# Nanobody mutations at the interface with a Nocardioides DUF6578 domain-containing protein

The target is a DUF6578 domain-containing protein from Nocardioides.

Target sequence: MDALVWVDAYEVQCCGEPFTVGLNVTWPMSGQLNIAAFMELTGADTAASVSMAVDRHARRAEDTVDHTGTVTRIERYRCRHAQGHVVPGTVEVRPIFEADGWEPEEDGVDFVGYLVTLTDIQRAVEG

Starting nanobody, numbered sequentially along the chain: QVQLQESGGGSVQAGGSLRLSCVASGSSFIFDIMDWYRQAPGKQRELVAGITEDGSTRYGDFVKGRFTISRDNAKNTVYLQMDSLKPEDTAVYYCAALLYRRYAPSIRYWGHGTQVTVSS

Modelled complex:
């Protein structure tokens, strides 16, 4: 089973480890997503396909579940923001092989996170 | 528009103390997380400390109890008390503020940085 997972820049920069295409990972994830917020960044079709997001900051333990999977694709997202919103036409998406959470700064262009494809995804806690 | 301004940096002898402040302006909301990062010459930027809106804290492993983060939500300000400073703490210290929109991509703002220099 494949899943499209959001890895926010904050989650990697504060608390995550670098990862690469081919790596088997175990990440705490939430399936509760604000689709409208993702549409602003990814467009409607991609937002509808995002299934989970890494969340190392859940207030309650039951709000996230560890999942394992193999990384097969990483897309880096950057954009400009104005007044708390993505500026239309400024989103840059780039496929990459290695993610460490740190991108060179460019004139007001913010690194926002990675969209990661995981294969063989399995829930780590079954009850 | 949101602006973050750090202050309190400077030069100090090893074993000394400094207190950094960072004021966020241009916003009426309280940020979910405020952080301090540092970047030494030739090194990657690294987390020093972070504090949530409700006061939960975390620290980089190298801190080892020497630094204390705190915040004043009424003033939209975060502080970093740095004690027992070592020459390896020499770096530019950056304030960051995060709008952590639960279940959505977050929005992060960065300050311009303040230099901390610790001489032996």
């Amino acid at each position: 089973m494949d899943a499209l997972v959001w890895v926010d820049a904050y989650e990697v920069q504060c608390c995550g480890e670098p990862f690469t295409v081919g790596l088997n990972v175990t990440w705490p994830m939430s399936g509760q997503l604000n689709i409208a917020a993702f549409m602003e960044l990814t467009g409607a079709d991609t937002a509808a396909s995002v299934s989970m997001a890494v969340d190392r900051h859940a207030r309650r333990a039951e709000d996230t579940v560890d999942h394992t999977g193999t990384v097969t694709r990483i897309e880096r997202y950057r954009c400009r923001h104005a007044q708390g919103h993505v500026v239309p036409g400024t989103v840059e998406v780039r496929p990459i092989f290695e993610a460490d959470g740190w991108e060179p700064e460019e004139d007001g262009v913010d690194f926002v996170g990675y969209l990661v494809t995981l294969t063989d995804i399995q829930r780590a806690v079954e009850g | 528009q949101v602006q973050l301004q750090e202050s309190g940096g400077g030069s100090v002898q090893a074993g000394g103390s400094l207190r950094l402040s960072c004021v966020a302006s241009g916003s009426s909301f309280i940020f979910d997380i405020m952080d301090w990062y540092r970047q030494a010459p030739g090194k990657q930027r690294e987390l020093v400390a972070g504090i949530t809106e409700d006061g939960s804290t975390r620290y980089g492993d190298f801190v080892k109890g020497r630094f204390t983060i705190s915040r004043d939500n009424a003033k939209n300000t975060v502080y970093l008390q740095m004690d027992s400073l070592k020459p390896e703490d020499t770096a530019v210290y950056y304030c960051a503020a995060l709008l952590y929109r639960r279940y959505a991509p977050s929005i992060r703002y960065w300050g311009h940085g303040t230099q901390v220099t610790v001489s032996s």

All structures and outcomes here come from computational prediction, and none has been measured.

## Trial 1: R108K

R108K in CDR3 is predicted to strengthen binding and is carried forward. Like arginine, the lysine lies against target Tyr10 and hydrogen-bonds to target Gln13, so these contacts do not explain the gain.

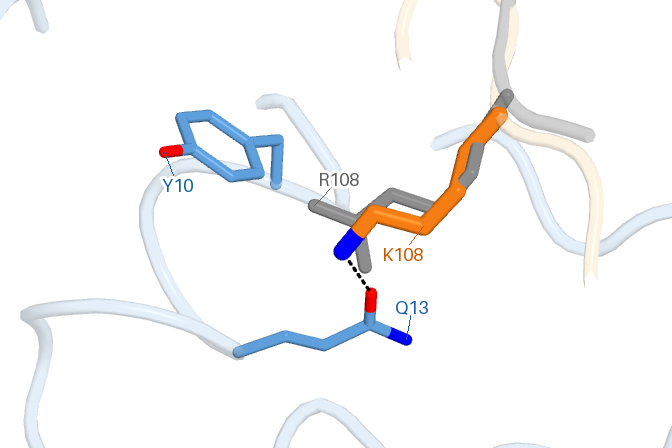
R108K beside target Tyr10 and Gln13, with the old side chain gray, the new one orange and target residues blue. Throughout, dashed lines are the polar contacts of just the one model drawn; some don't hold up in repeat predictions, and the text doesn't count them.

## Trial 2: I33T

I33T in CDR1 ranks about level with the best design so far and is not kept. Isoleucine packs against target Tyr10, whereas threonine hydrogen-bonds to target Gln13 and meets target Trp102. The new contacts may offset the lost one.

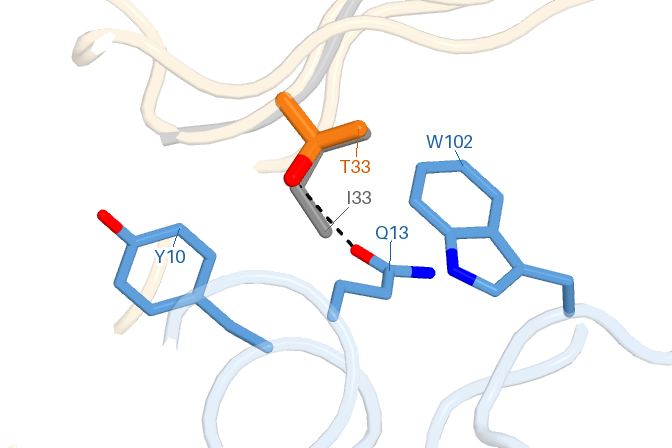
I33T with target Tyr10, Gln13 and Trp102, the old binder superimposed on the new pose.

## Trial 3: R102I/P105S/K108Y

With R102I/P105S/K108Y in CDR3, predicted binding is much weaker, and the set is dropped. Binder Arg102 only grazes the target beforehand, but Pro105 nestles against target Trp6, Ala37, Phe38 and Leu41, and Lys108 engages target Tyr10 and Gln13. The variant cannot be placed reliably. Polar serine plausibly suits that hydrophobic patch poorly, although no mutation is isolated.

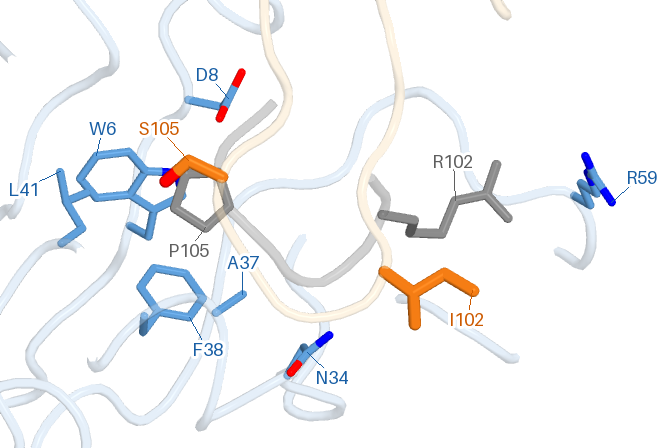
P105S and R102I overlaid on the earlier pose, near target Trp6, Phe38, Leu41 and Arg59.

## Trial 4: P105S/S106F/K108M

P105S/S106F/K108M ranks far worse and is discarded. Besides replacing the proline and lysine, it removes the hydroxyl through which binder Ser106 hydrogen-bonds to target Asp8. The resulting pose is too uncertain to interpret, and any of the mutations could contribute.

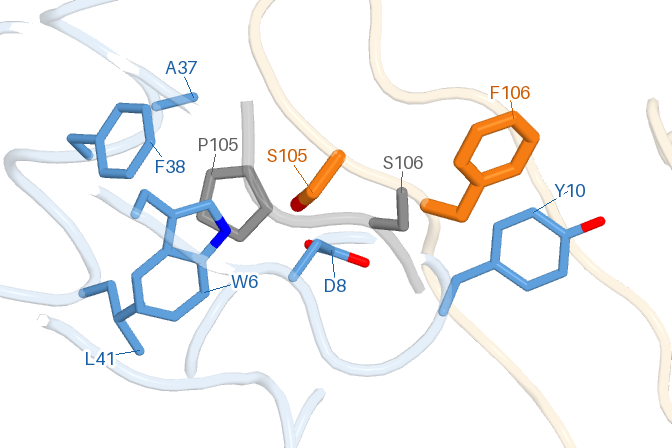
P105S and S106F overlaid on the earlier pose, near target Trp6, Asp8 and Phe38.

## Trial 5: D32N/D54E/I107T

D32N/D54E/I107T improves the modelled interface and is retained. Neither original aspartate has a stable target contact, but Asn32 in CDR1 now rests on target Tyr10, which Glu54 in CDR2 just reaches. Thr107 in CDR3 preserves isoleucine's packing against target His81 and Gly84.

The pose also shifts. Binder Gln1 and Val2 reach target Gln83, framework Tyr37, Gln44 and Arg45 leave target Trp102, and Tyr37 meets target Glu105. The gain may reflect this rearrangement as much as any one side chain.

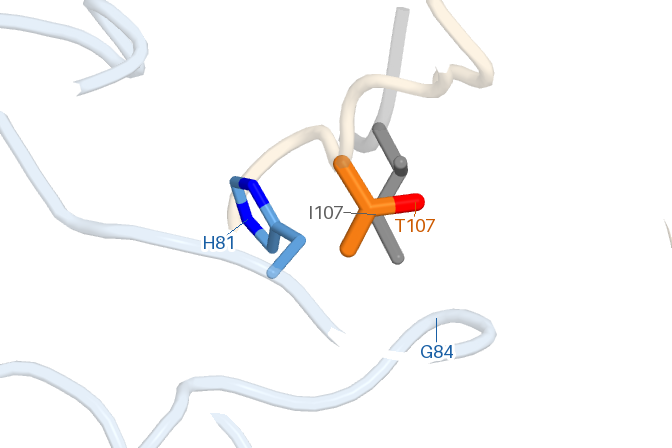
I107T beside target His81 and Gly84.

## Trial 6: L98I

L98I in CDR3 gives a predicted loss, so leucine stays. Leucine packs against target Tyr10, while isoleucine merely brushes target Gln13. Branching closer to the backbone probably fits less well beside the aromatic ring, despite similar hydrophobicity.

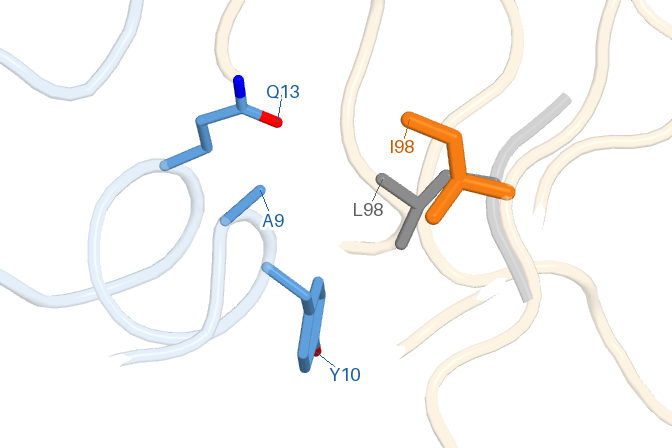
L98I with target Ala9, Tyr10 and Gln13.

## Trial 7: N32D/Y100W/R102N

N32D/Y100W/R102N leaves predicted binding essentially unchanged and is not adopted. Binder Asp32 still touches target Tyr10. In CDR3, Trp100 retains packing with target Asp8 and Tyr10 but lacks tyrosine's hydrogen bond to target Glu11.

Binder Asn102 gives up a salt bridge to target Asp55, but also removes a positive charge near target Arg59. Binder Tyr103 switches its hydrogen bond from target Gln32 to Asp55. These changes may roughly cancel.

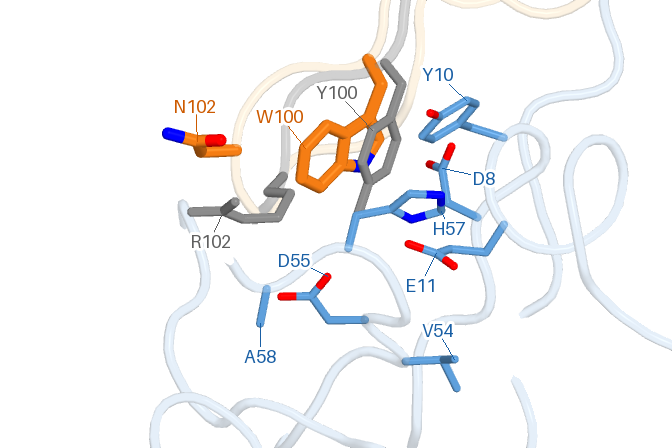
Y100W and R102N among target Asp8, Tyr10, Glu11 and Asp55.

## Trial 8: E54V/Y100L/T107Y

The modelled interface deteriorates sharply with E54V/Y100L/T107Y, which is set aside. Binder Val54 loses a light touch on target Tyr10, and Leu100 keeps none of tyrosine's contacts with target Asp8, Tyr10 and Glu11. The bulkier binder Tyr107 adds hydrogen bonds to the backbone of target Gly84 and His85, while the binder's N-terminus leaves target Gln83. The losses apparently outweigh the new bonds.

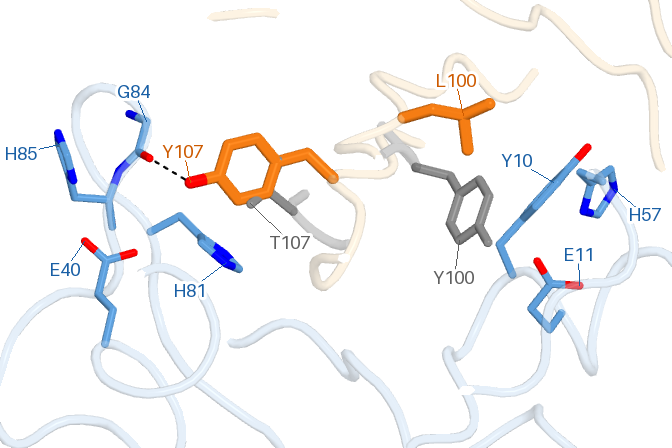
Y100L and T107Y with target Tyr10, Glu11, His81, Gly84 and His85.

## Trial 9: Y100G

Y100G ranks about the same as the best design so far, which stands. Glycine abandons the ring's packing and the hydrogen bond to target Glu11, while binder Leu98 gains contact with target Ala9. The tyrosine thus appears dispensable, suggesting that its lost contacts alone do not explain trial 8.

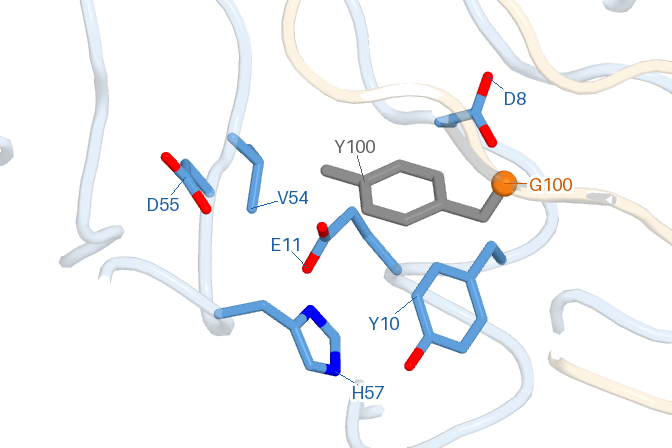
Y100G near target Asp8, Tyr10 and Glu11.

## Trial 10: R58K/Y100H/Y103G

R58K/Y100H/Y103G brings a predicted gain and becomes the best design so far. Lys58 in CDR2 lies against target Trp102, as arginine does. Binder His100 packs with target Asp8 and Tyr10 and hydrogen-bonds to Asp8 instead of Glu11.

Binder Gly103 sheds tyrosine's contacts with target Gln32 and Leu33 but keeps the main-chain hydrogen bond to target Asn34, which needs no side chain. Binder Arg102 gains packing against target Asp55. The loop may settle better, but the individual contributions are unresolved.

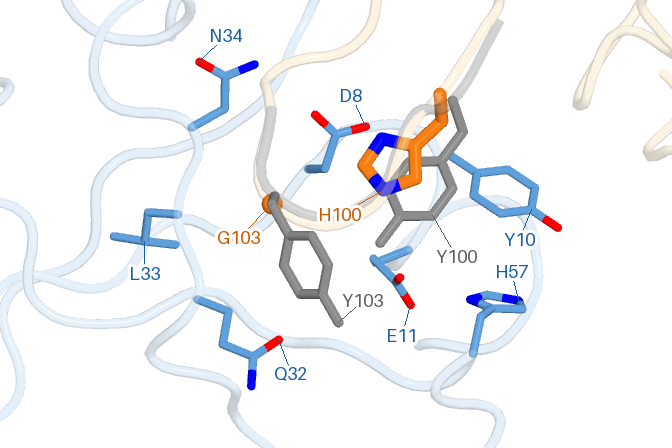
Y100H and Y103G with target Asp8, Tyr10, Gln32 and Asn34.

## Trial 11: S56I/L98I/P105R

S56I/L98I/P105R is predicted to weaken binding and is not kept. CDR2 position 56 skims target Cys14 either way, and binder Ile98 again loses target Tyr10. Binder Arg105 retains much of proline's packing, adding a salt bridge to target Glu40 and hydrogen bonds to target Ala37 and His81. Elsewhere, binder Gln1, Tyr37 and Lys108 lose contacts. Since L98I ranks worse alone, the loss cannot be pinned on arginine.

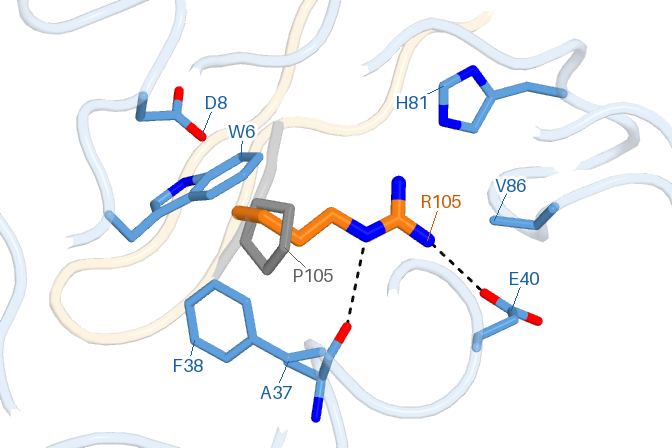
P105R among target Trp6, Ala37, Phe38, Glu40 and His81.

## Trial 12: P105R/T107Y/K108V

P105R/T107Y/K108V produces a large predicted loss and is rejected. It enlarges the compact residues facing the target's hydrophobic patch and Gly84. It also replaces binder Lys108, which by now packs against target Asp110 and bonds through its backbone to target His81. No dependable pose emerges, so crowding of the loop is only a possible cause.

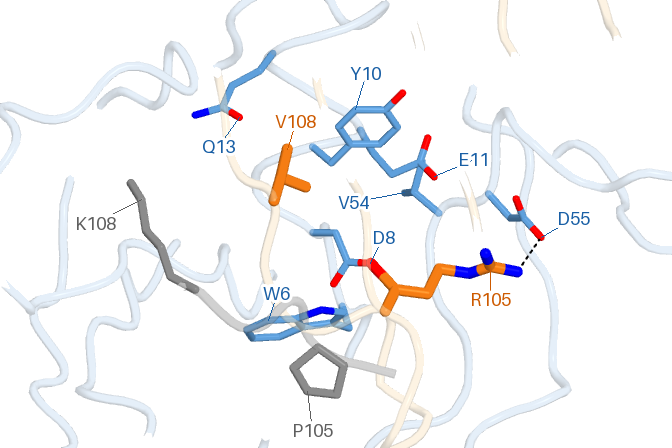
P105R and K108V with target Trp6, Asp8, Tyr10 and Gln13.

## Trial 13: L98V/R102M/Y109R

Predicted binding is far weaker with L98V/R102M/Y109R, and these CDR3 mutations are dropped. The shorter binder Val98 scarcely reaches target Tyr10. Uncharged Met102 loses the salt bridge to target Asp55 and packing with target His57 and Ala58. Binder Arg109 only grazes target Gln83 and Gly84, where tyrosine packs, and binder His100 loses its bond to target Asp8. The loss may be cumulative.

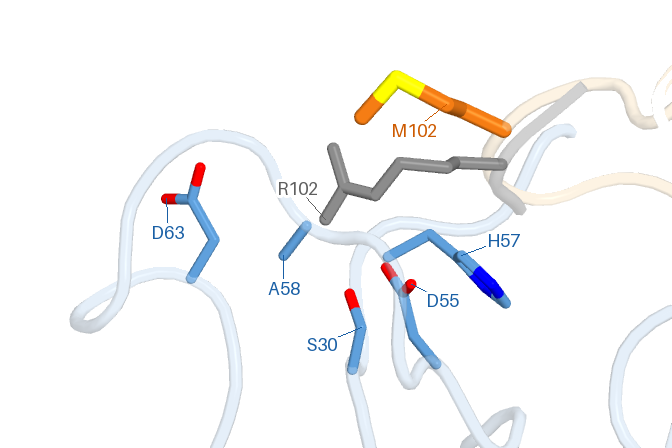
R102M near target Asp55, His57 and Ala58.

## Trial 14: E54L/S106T/T107N

E54L/S106T/T107N ranks much worse and is not carried forward. Leucine cannot supply the hydrogen bond that binder Glu54 now makes to target Tyr10. Binder Thr106 preserves serine's bonds to target Asp8, while Asn107 bonds to the backbone of target Gly84 but stops packing against target His81. As in trial 8, a hydrophobic residue at 54 accompanies a replacement of Thr107, so their effects cannot be separated.

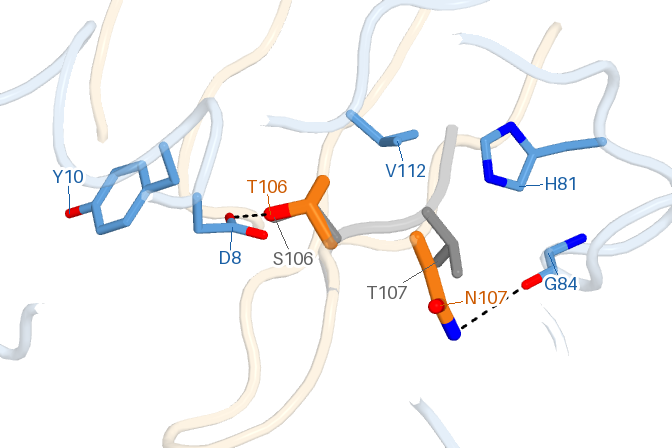
S106T and T107N with target Asp8, His81 and Gly84.

## Trial 15: T52A/T57I/A104E

With T52A/T57I/A104E, predicted binding is stronger, and the set is kept. In CDR2, Ala52 maintains threonine's packing against target Cys14, and position 57 has no persistent contact before or after. In CDR3, Glu104 turns alanine's glancing contacts into a hydrogen bond to target Asn34 and packing with target Asn34 and Ala37. Its longer, polar side chain may contribute, but it is not tested alone, and binder Glu54 also gains packing with target Tyr10.

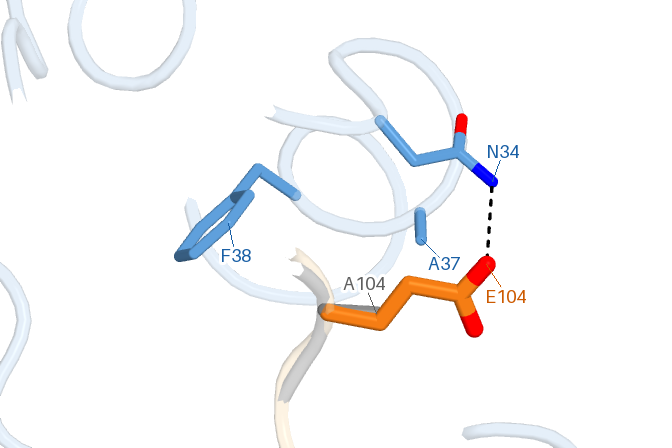
A104E beside target Asn34, Ala37 and Phe38.

## Trial 16: I33N

I33N is predicted to weaken binding greatly, so isoleucine stays. Asparagine trades packing against target Tyr10 and Gln13 for a hydrogen bond to Gln13, and binder Gln1 and Glu54 lose packing too. Threonine makes a similar trade without penalty in an earlier design, so the β-branched, partly nonpolar shape it shares with isoleucine may matter.

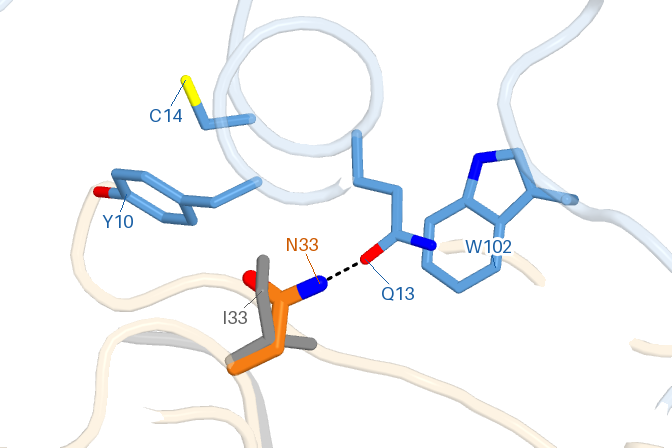
I33N with target Tyr10, Gln13, Cys14 and Trp102.

## Final design: D32N/T52A/D54E/T57I/R58K/Y100H/Y103G/A104E/I107T/R108K

The best design overall comes from trial 15 and includes the mutations of trials 1, 5 and 10. It ranks far better than the starting nanobody, and its interface is predicted with confidence.

Final sequence: QVQLQESGGGSVQAGGSLRLSCVASGSSFIFNIMDWYRQAPGKQRELVAGIAEEGSIKYGDFVKGRFTISRDNAKNTVYLQMDSLKPEDTAVYYCAALLHRRGEPSTKYWGHGTQVTVSS

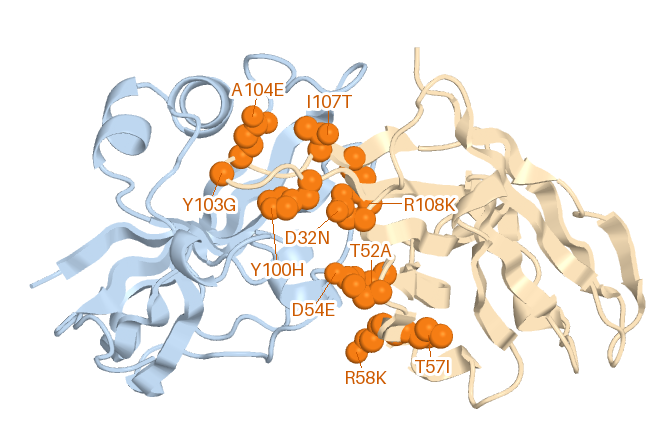
The whole final complex, with the target pale blue, the binder pale orange and side chains that differ from the start as orange spheres.

## What the predictions favor

The predictions favor close packing around target Tyr10, with leucine at binder position 98 and isoleucine, or possibly threonine, at 33. Single mutations support these preferences, along with lysine over arginine at 108.

Evidence from combined mutations is less direct. It favors binder Pro105 on the hydrophobic patch around target Trp6 and Phe38, Ser106 bonded to target Asp8, and compact Thr107 against target His81 and Gly84. Glutamates at binder positions 54 and 104 supply hydrogen bonds, and binder Tyr109 covers target Gln83 and Gly84. Binder positions 100 and 103 tolerate glycine, and the Arg102 salt bridge appears replaceable in at least one setting.

The clearest mutations to avoid are L98I and I33N. Hydrophobic residues at binder position 54 and replacements of Pro105 occur only in combinations that rank worse. Extra hydrogen bonds do not reliably improve predicted binding when packing is lost.